User: The target is a DUF4352 domain-containing protein from Leucobacter: MRIAAAFLADAANIREGTLGVLSGFINTINREEFPASLGATLVVVVEYDENEARRGDPERTFRARCEPAVGGGEIFSLEGTFSLGGGNDSFGYIPMVFPLTEAQIPMPGSYRIIFEGTGLERVDVRFYANPSSMPGLEDPEFNDSDFED

The starting design is a 64-residue minibinder: MRFDYVFKFSLRLRLYGEEAEPRELRRTVEVTDDRVTVTDEQEFLDAAGKVVLRMRPQISVRRR

The predicted pose of the binder on its target:
Amino acid sequence: MRIAAAFLADAANIREGTLGVLSGFINTINREEFPASLGATLVVVVEYDENEARRGDPERTFRARCEPAVGGGEIFSLEGTFSLGGGNDSFGYIPMVFPLTEAQIPMPGSYRIIFEGTGLERVDVRFYANPSSMPGLEDPEFNDSDFED
Amino acid sequence: MRFDYVFKFSLRLRLYGEEAEPRELRRTVEVTDDRVTVTDEQEFLDAAGKVVLRMRPQISVRRR
Repeated sequence: MRIAAAFLADAANIREGTLGVLSGFINTINREEFPASLGATLVVVVEYDENEARRGDPERTFRARCEPAVGGGEIFSLEGTFSLGGGNDSFGYIPMVFPLTEAQIPMPGSYRIIFEGTGLERVDVRFYANPSSMPGLEDPEFNDSDFED
Repeated sequence: MRFDYVFKFSLRLRLYGEEAEPRELRRTVEVTDDRVTVTDEQEFLDAAGKVVLRMRPQISVRRR
């Protein structure tokens, strides 16, 4: 198995067996004050080959952890497991959606979310927390005039 | 073929080195054409019992 894609999005979900993404590959959040919510969803897609599809894979561990790019300690980490049933003849994808919207980012600066698992290469998803005065979407009078459609 | 998939979150949340205890609220399984999707609704509590993170992670796998 390998990581086919990993990124932050404004939102993502799996509906009717397929992945939907709103504003994928974001790399910046803008916040007036810290600590601040991440306001984003981590999407990770695992690919398996024909041999893995045929044999199955009873269990793999994974971990998603967030840390500042320089200095400081781990902000959060999530661990979990998944398995793959055998008896298929073709490669496939396993999308995973982690809504980290409420996760708190303590201060401005550069960060990375590190995704790793049993027999998977490590993947780093970088983002920057920008100290900004940009108005939020909470005010309806600002919602369309502050953003390009 | 049946899916032997188990979307099992023994999620451990650590905030600034402090463990947060997971509480699974609800797990739903959606079966469509060739896929099974699991949604696992969870909360994480600090030592005082305050919810510090809520999330609904999802995973999808192909059916046999």

How does it sit?

Advisor: Every structure and binding outcome here is predicted from a modelled interface, not measured. The binder's fifth strand pairs with the target's backbone at P95 and V97, while its first strand runs along target F76 to E79. Binder F9, L11, M55 and I59 cover hydrophobic side chains, and several binder arginines meet target glutamates.

User: What does T32R/M55Q do?

Advisor: T32 rests on target E16, and M55 on target L78, F98 and P99. Computed binding goes down sharply against the reference, the best design so far. No reliable pose emerges, though polar glutamine plausibly suits that greasy patch poorly.

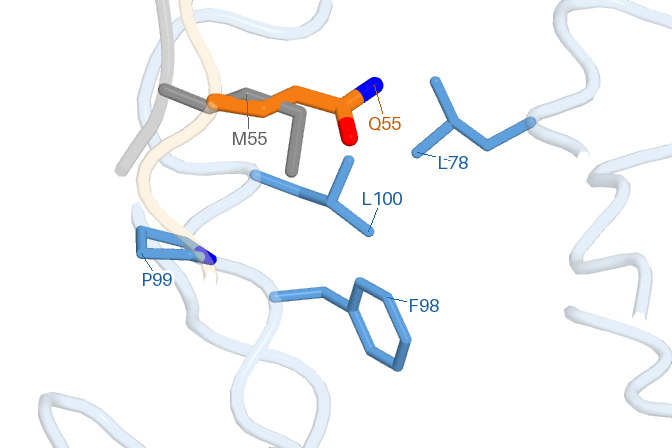
M55Q is overlaid on the reference pose near target L78, F98 and P99, with the old side chain gray, the new orange and the target's residues blue. Here and below, any dashes link polar atoms that lie close in one sampled model; a bond that most other predictions lack is treated as absent in the text.

User: And T32N/Q58M?

Advisor: T32 touches target E16, while Q58 lies against target I14 and hydrogen-bonds to the backbones of I14 and V97. This is a predicted loss, with uncertain placement. Methionine's inability to replace glutamine's side-chain hydrogen bonding may contribute.

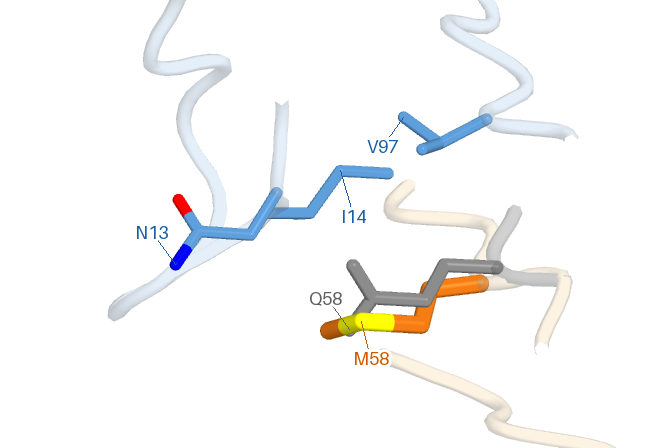
Q58M is overlaid beside target N13, I14 and V97.

User: What about L13H/R14K/E30Y?

Advisor: L13 contacts target F76, R14 forms a salt bridge with target E74, and E30 has no steady partner. The predicted loss is large. New contacts are unresolved, but histidine may cover the aromatic surface less well.

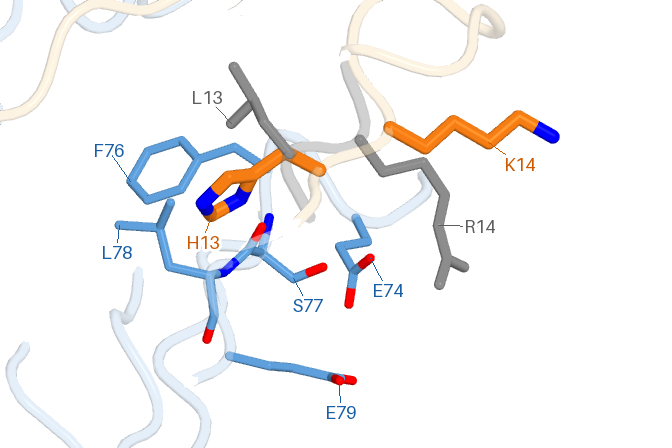
L13H/R14K is overlaid near target E74 and F76.

User: How does L53N/R62L fare?

Advisor: L53 leans on target E102 and A103; R62 touches target N88 and hydrogen-bonds to S90. Computed binding goes down. The pose is doubtful, and losing either nonpolar contact or the hydrogen bond could matter.

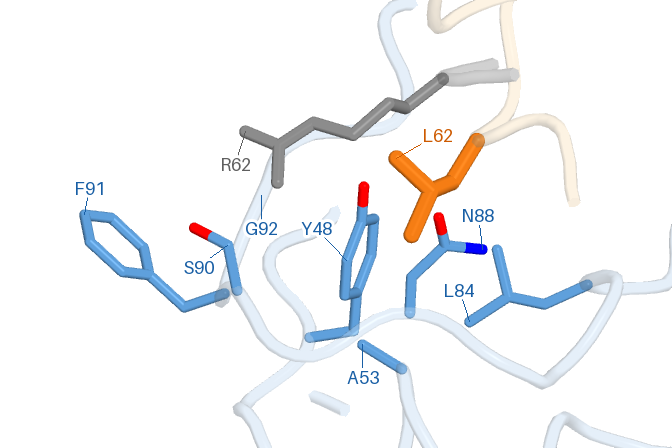
R62L appears with target N88, S90 and F91.

User: And D4T/R12T?

Advisor: D4 grazes target S83 and G85, and R12 pairs with target E79. This trial gives a large predicted loss and no dependable pose. Removing the salt bridge is one possible cause.

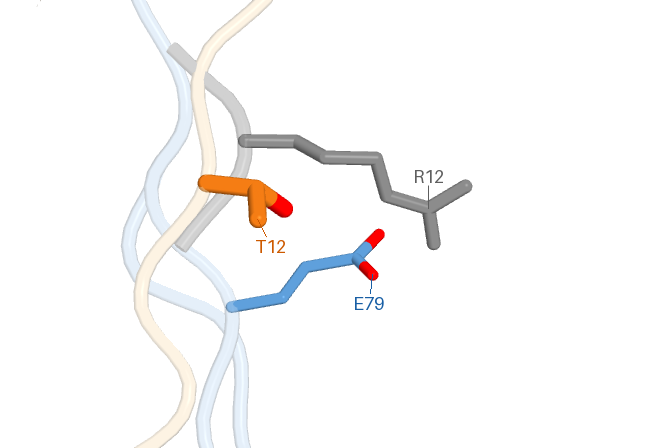
R12T is overlaid beside target E79.

User: What happens with F9L/R35M/S60F?

Advisor: F9 meets target F62 and F98, R35 hydrogen-bonds to the target backbone at G17 and Y93, and S60 sits against target I14 and P95. Computed binding falls steeply. The geometry is unclear, but phenylalanine might crowd the paired strands, and methionine lacks arginine's hydrogen-bond donors.

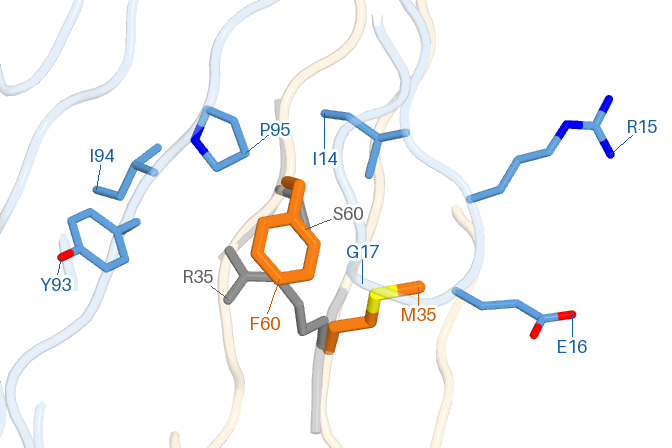
S60F/R35M appears with target I14, G17, Y93 and P95.

User: And R12M/I59R/S60E?

Advisor: R12 bridges to target E79, I59 nestles among target F82, I94 and M96, and S60 pairs with target P95's backbone. A large predicted loss follows, without a settled pose. Placing charges against hydrophobic residues is probably costly.

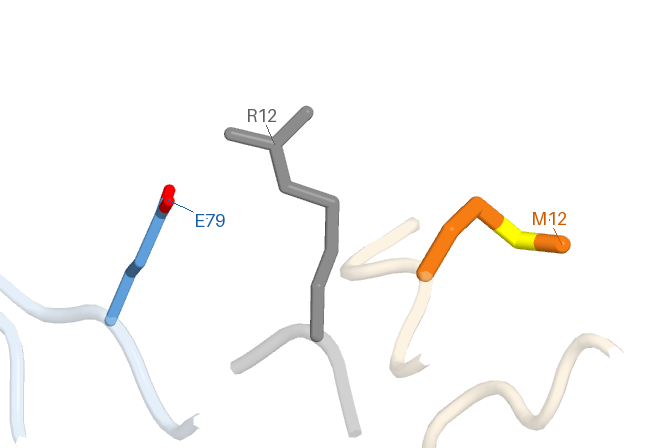
R12M is overlaid next to target E79.

User: What does P57I/Q58E give?

Advisor: P57 touches target F98, and Q58 engages target I14 and V97. Computed binding goes far down. Placement is uncertain; replacing proline may reshape the approach to the fifth strand, while glutamate loses glutamine's side-chain donor.

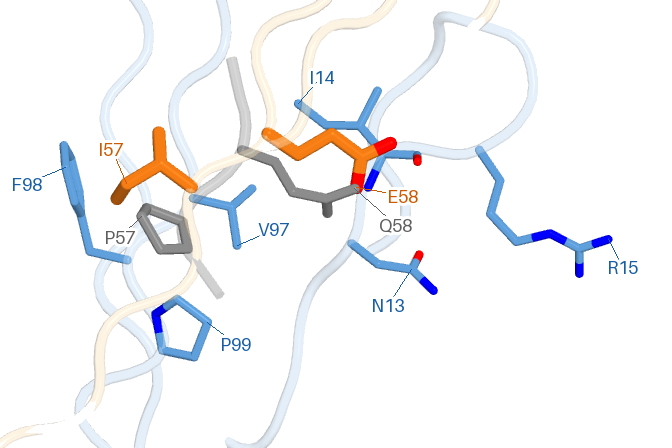
P57I/Q58E is overlaid near target I14, V97 and F98.

User: How about T37F/R62S?

Advisor: T37 contacts target I14, and R62 reaches target N88 and S90. The result is a large predicted loss. With no trustworthy pose, excess bulk at binder position 37 and lost reach at 62 remain guesses.

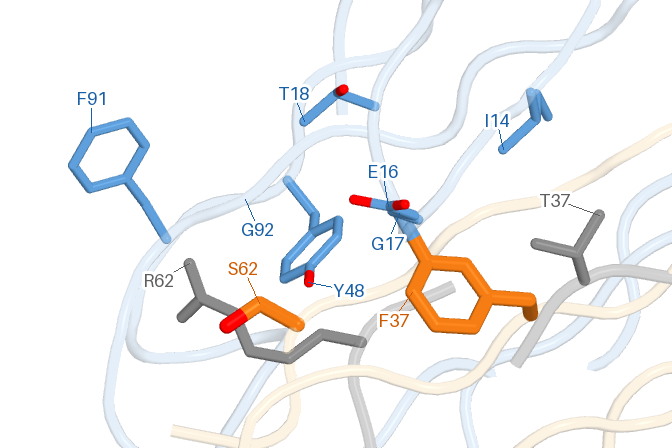
T37F/R62S appears with target I14, Y48 and F91.

User: And T32Y/S60V?

Advisor: T32 lies on target E16, and S60 on target I14 and P95. Computed binding drops heavily, leaving the contacts undetermined. Phenylalanine, glutamate and valine all outsize serine, so binder position 60 may lack room, though none is tested alone.

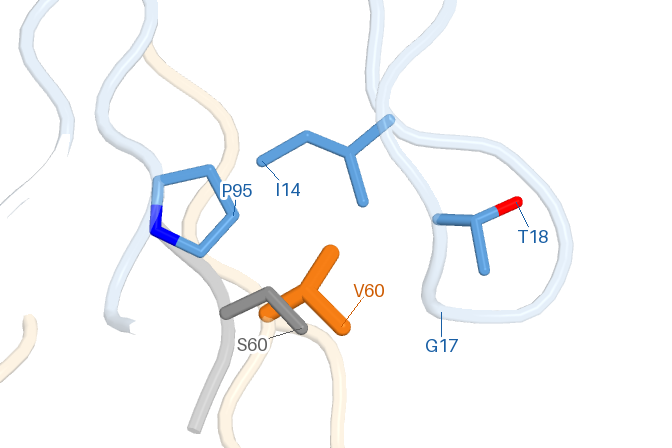
S60V is overlaid beside target I14 and P95.

User: What about M1I/R14V/L53V?

Advisor: M1 touches target G86 and G87, R14 pairs with target E74, and L53 meets target E102 and A103. The predicted loss is large and the pose unreliable. The valines may sacrifice both charge pairing and reach.

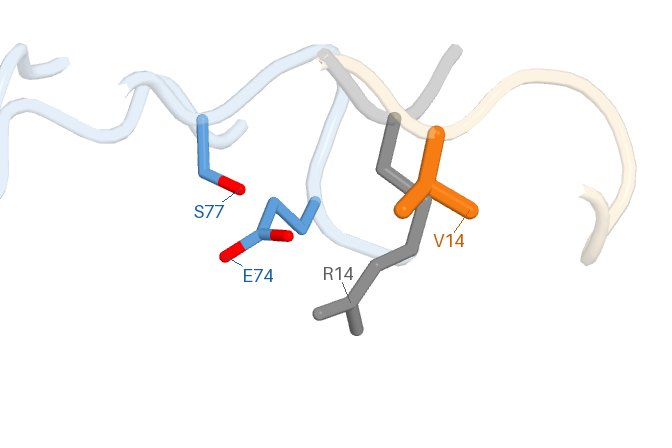
R14V is overlaid near target E74 and S77.

User: How does Y5F/V6D/A47K fare?

Advisor: Y5 rests on target F82, V6 brushes target T81 to S83, and A47 has no steady partner. Computed binding goes up, making this the reference. F5 and K47 make no lasting contact, and D6 only grazes target S83. Elsewhere, binder S10 gains hydrogen bonds with target T81 and binder L15 meets target F76, while binder R12 loses its salt bridge. The first strand may settle differently, but no single change can be credited.

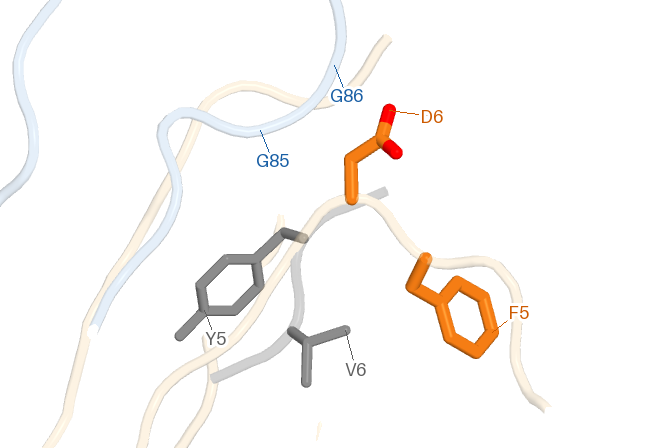
Y5F/V6D is shown in an overlay near target G85 and G86.

User: What does K8W/E30M/Q58L do from there?

Advisor: K8's backbone bonds to target S83, E30 skims target R15 and E16, and Q58 engages target N13, I14 and V97. There is a large predicted loss. The pose is unresolved, but leucine cannot supply glutamine's side-chain hydrogen bond, a plausible cost.

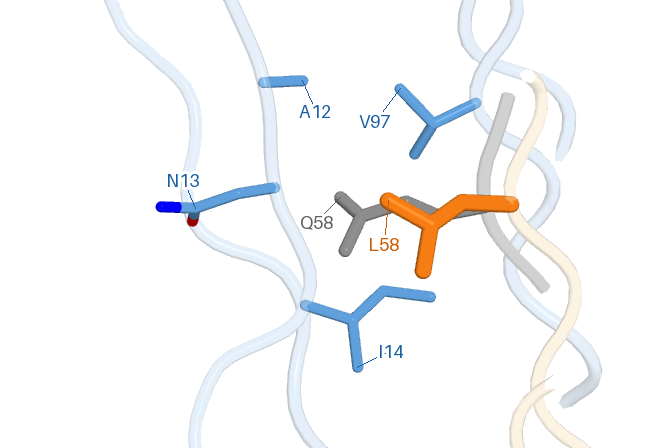
Q58L appears with target N13, I14 and V97.

User: And D6A/Y16G/I59L?

Advisor: D6 grazes target S83, Y16 hydrogen-bonds to target I75 and Q104, and I59 contacts target F82, I94 and M96. Computed binding goes down sharply, with no clear placement. Glycine may loosen the first strand's end, and leucine may fit differently from isoleucine.

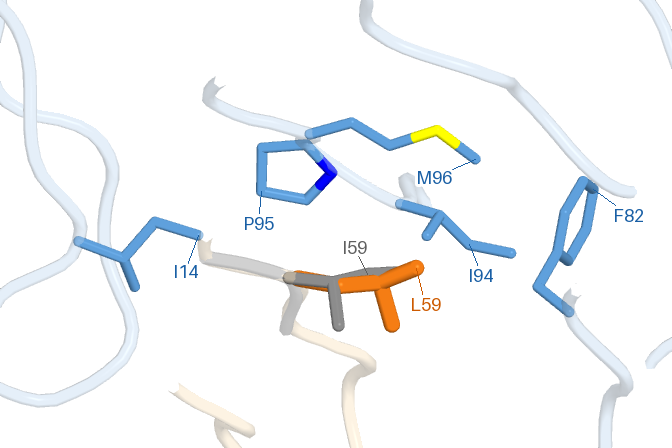
I59L appears among target F82, I94 and M96.

User: What about D6T/R56Y/Q58Y?

Advisor: D6 lightly touches target S83, R56 skims target V97 and P99, and Q58 bonds to target I14 and V97. This brings a large predicted loss. Contacts are uncertain, but every trial replacing Q58 loses, suggesting its amide matters.

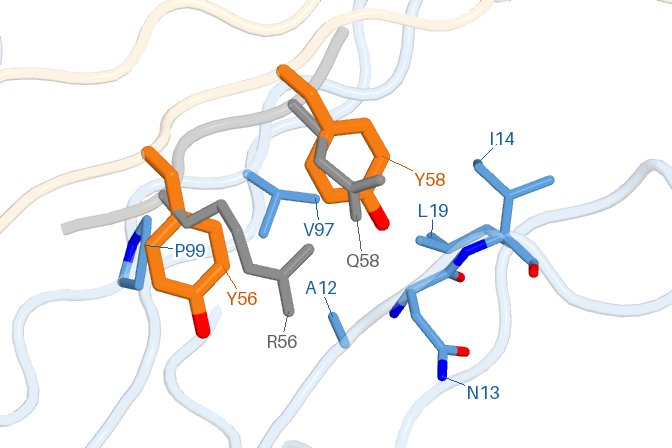
R56Y/Q58Y appears with target I14, V97 and P99.

User: And E24L/L53F?

Advisor: E24 has no steady target contact, and L53 now rests only on target E102. This is a predicted gain and becomes the reference. F53 spans target L100, E102 and A103, while L24 stays unengaged. Binder R14 gains contact with target S77, and binder L15 leaves target F76. The ring's broader coverage likely helps, though L53F is not isolated.

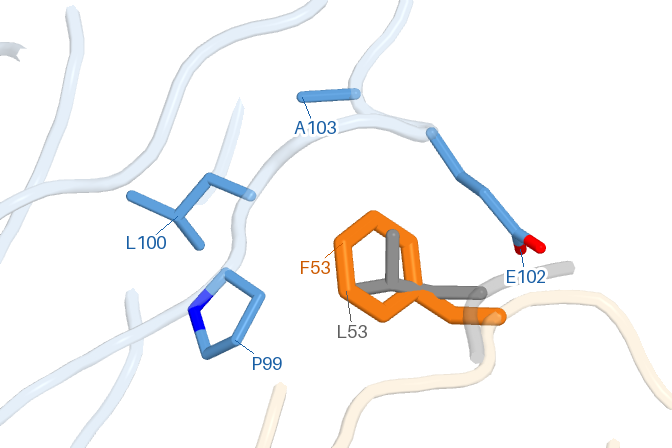
L53F appears with target L100, E102 and A103.

User: What does L13W/T32K/R64Q give?

Advisor: L13 now touches target L78, T32 meets target E16, and R64 brushes target G86 to N88. Computed binding is essentially unchanged, so the reference stays. W13 covers target F76, L78 and L100, K32 adds a salt bridge to target E16, and Q64 touches target G85. However, binder R14 loses its bridge to target E74 and its packing against S77, and binder Y16 its bond to target Q104, possibly cancelling the additions.

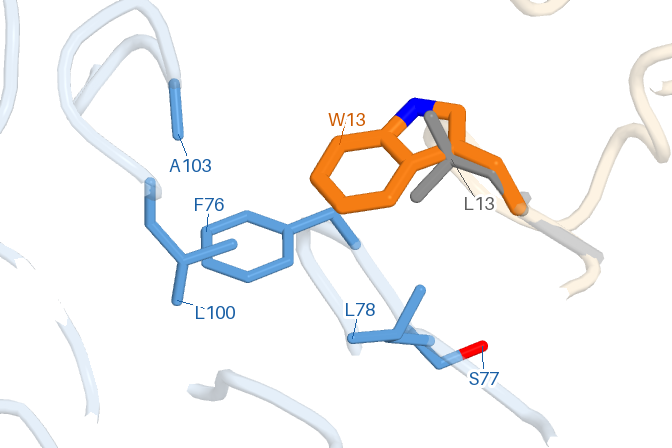
L13W appears with target F76, L78 and L100.

User: Which design ranks highest, and what does this target want?

Advisor: The best carries Y5F/V6D/E24L/A47K/L53F, a large predicted gain over the start: MRFDFDFKFSLRLRLYGEEAEPRLLRRTVEVTDDRVTVTDEQEFLDKAGKVVFRMRPQISVRRR

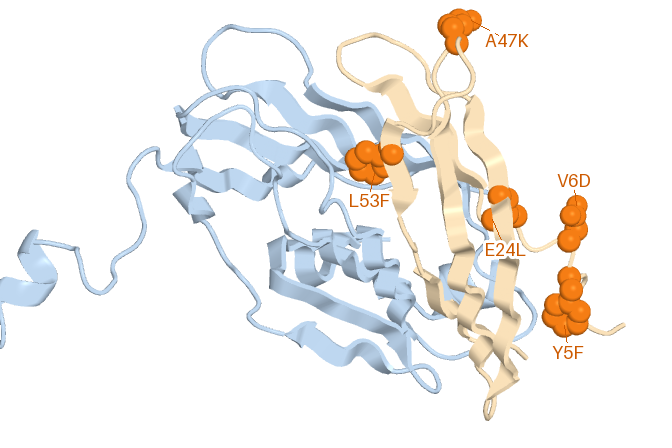
The whole complex shows the target in pale blue and the binder in pale orange, with side chains that differ from the start as orange spheres.

The predictions favor backbone pairing along two target strands, through binder positions 10, 12, 14 and 16 on one and 58 and 60 on the other. They favor hydrophobic binder residues at 9, 11, 13, 55 and 59 over the target surface around L78, F82, M96 and F98, plus an aromatic ring at binder position 53. Around these, the best binder keeps Q58, R35 and Y16 for hydrogen bonds to the target backbone, and R14 and R54 opposite target E74 and E102.

They disfavor polar or charged side chains at binder positions 55 and 59, added bulk at 37 and 60, and replacing Q58. Extra contacts may bring nothing when existing ones are lost. Because every trial combines changes, these preferences for individual positions remain inferences.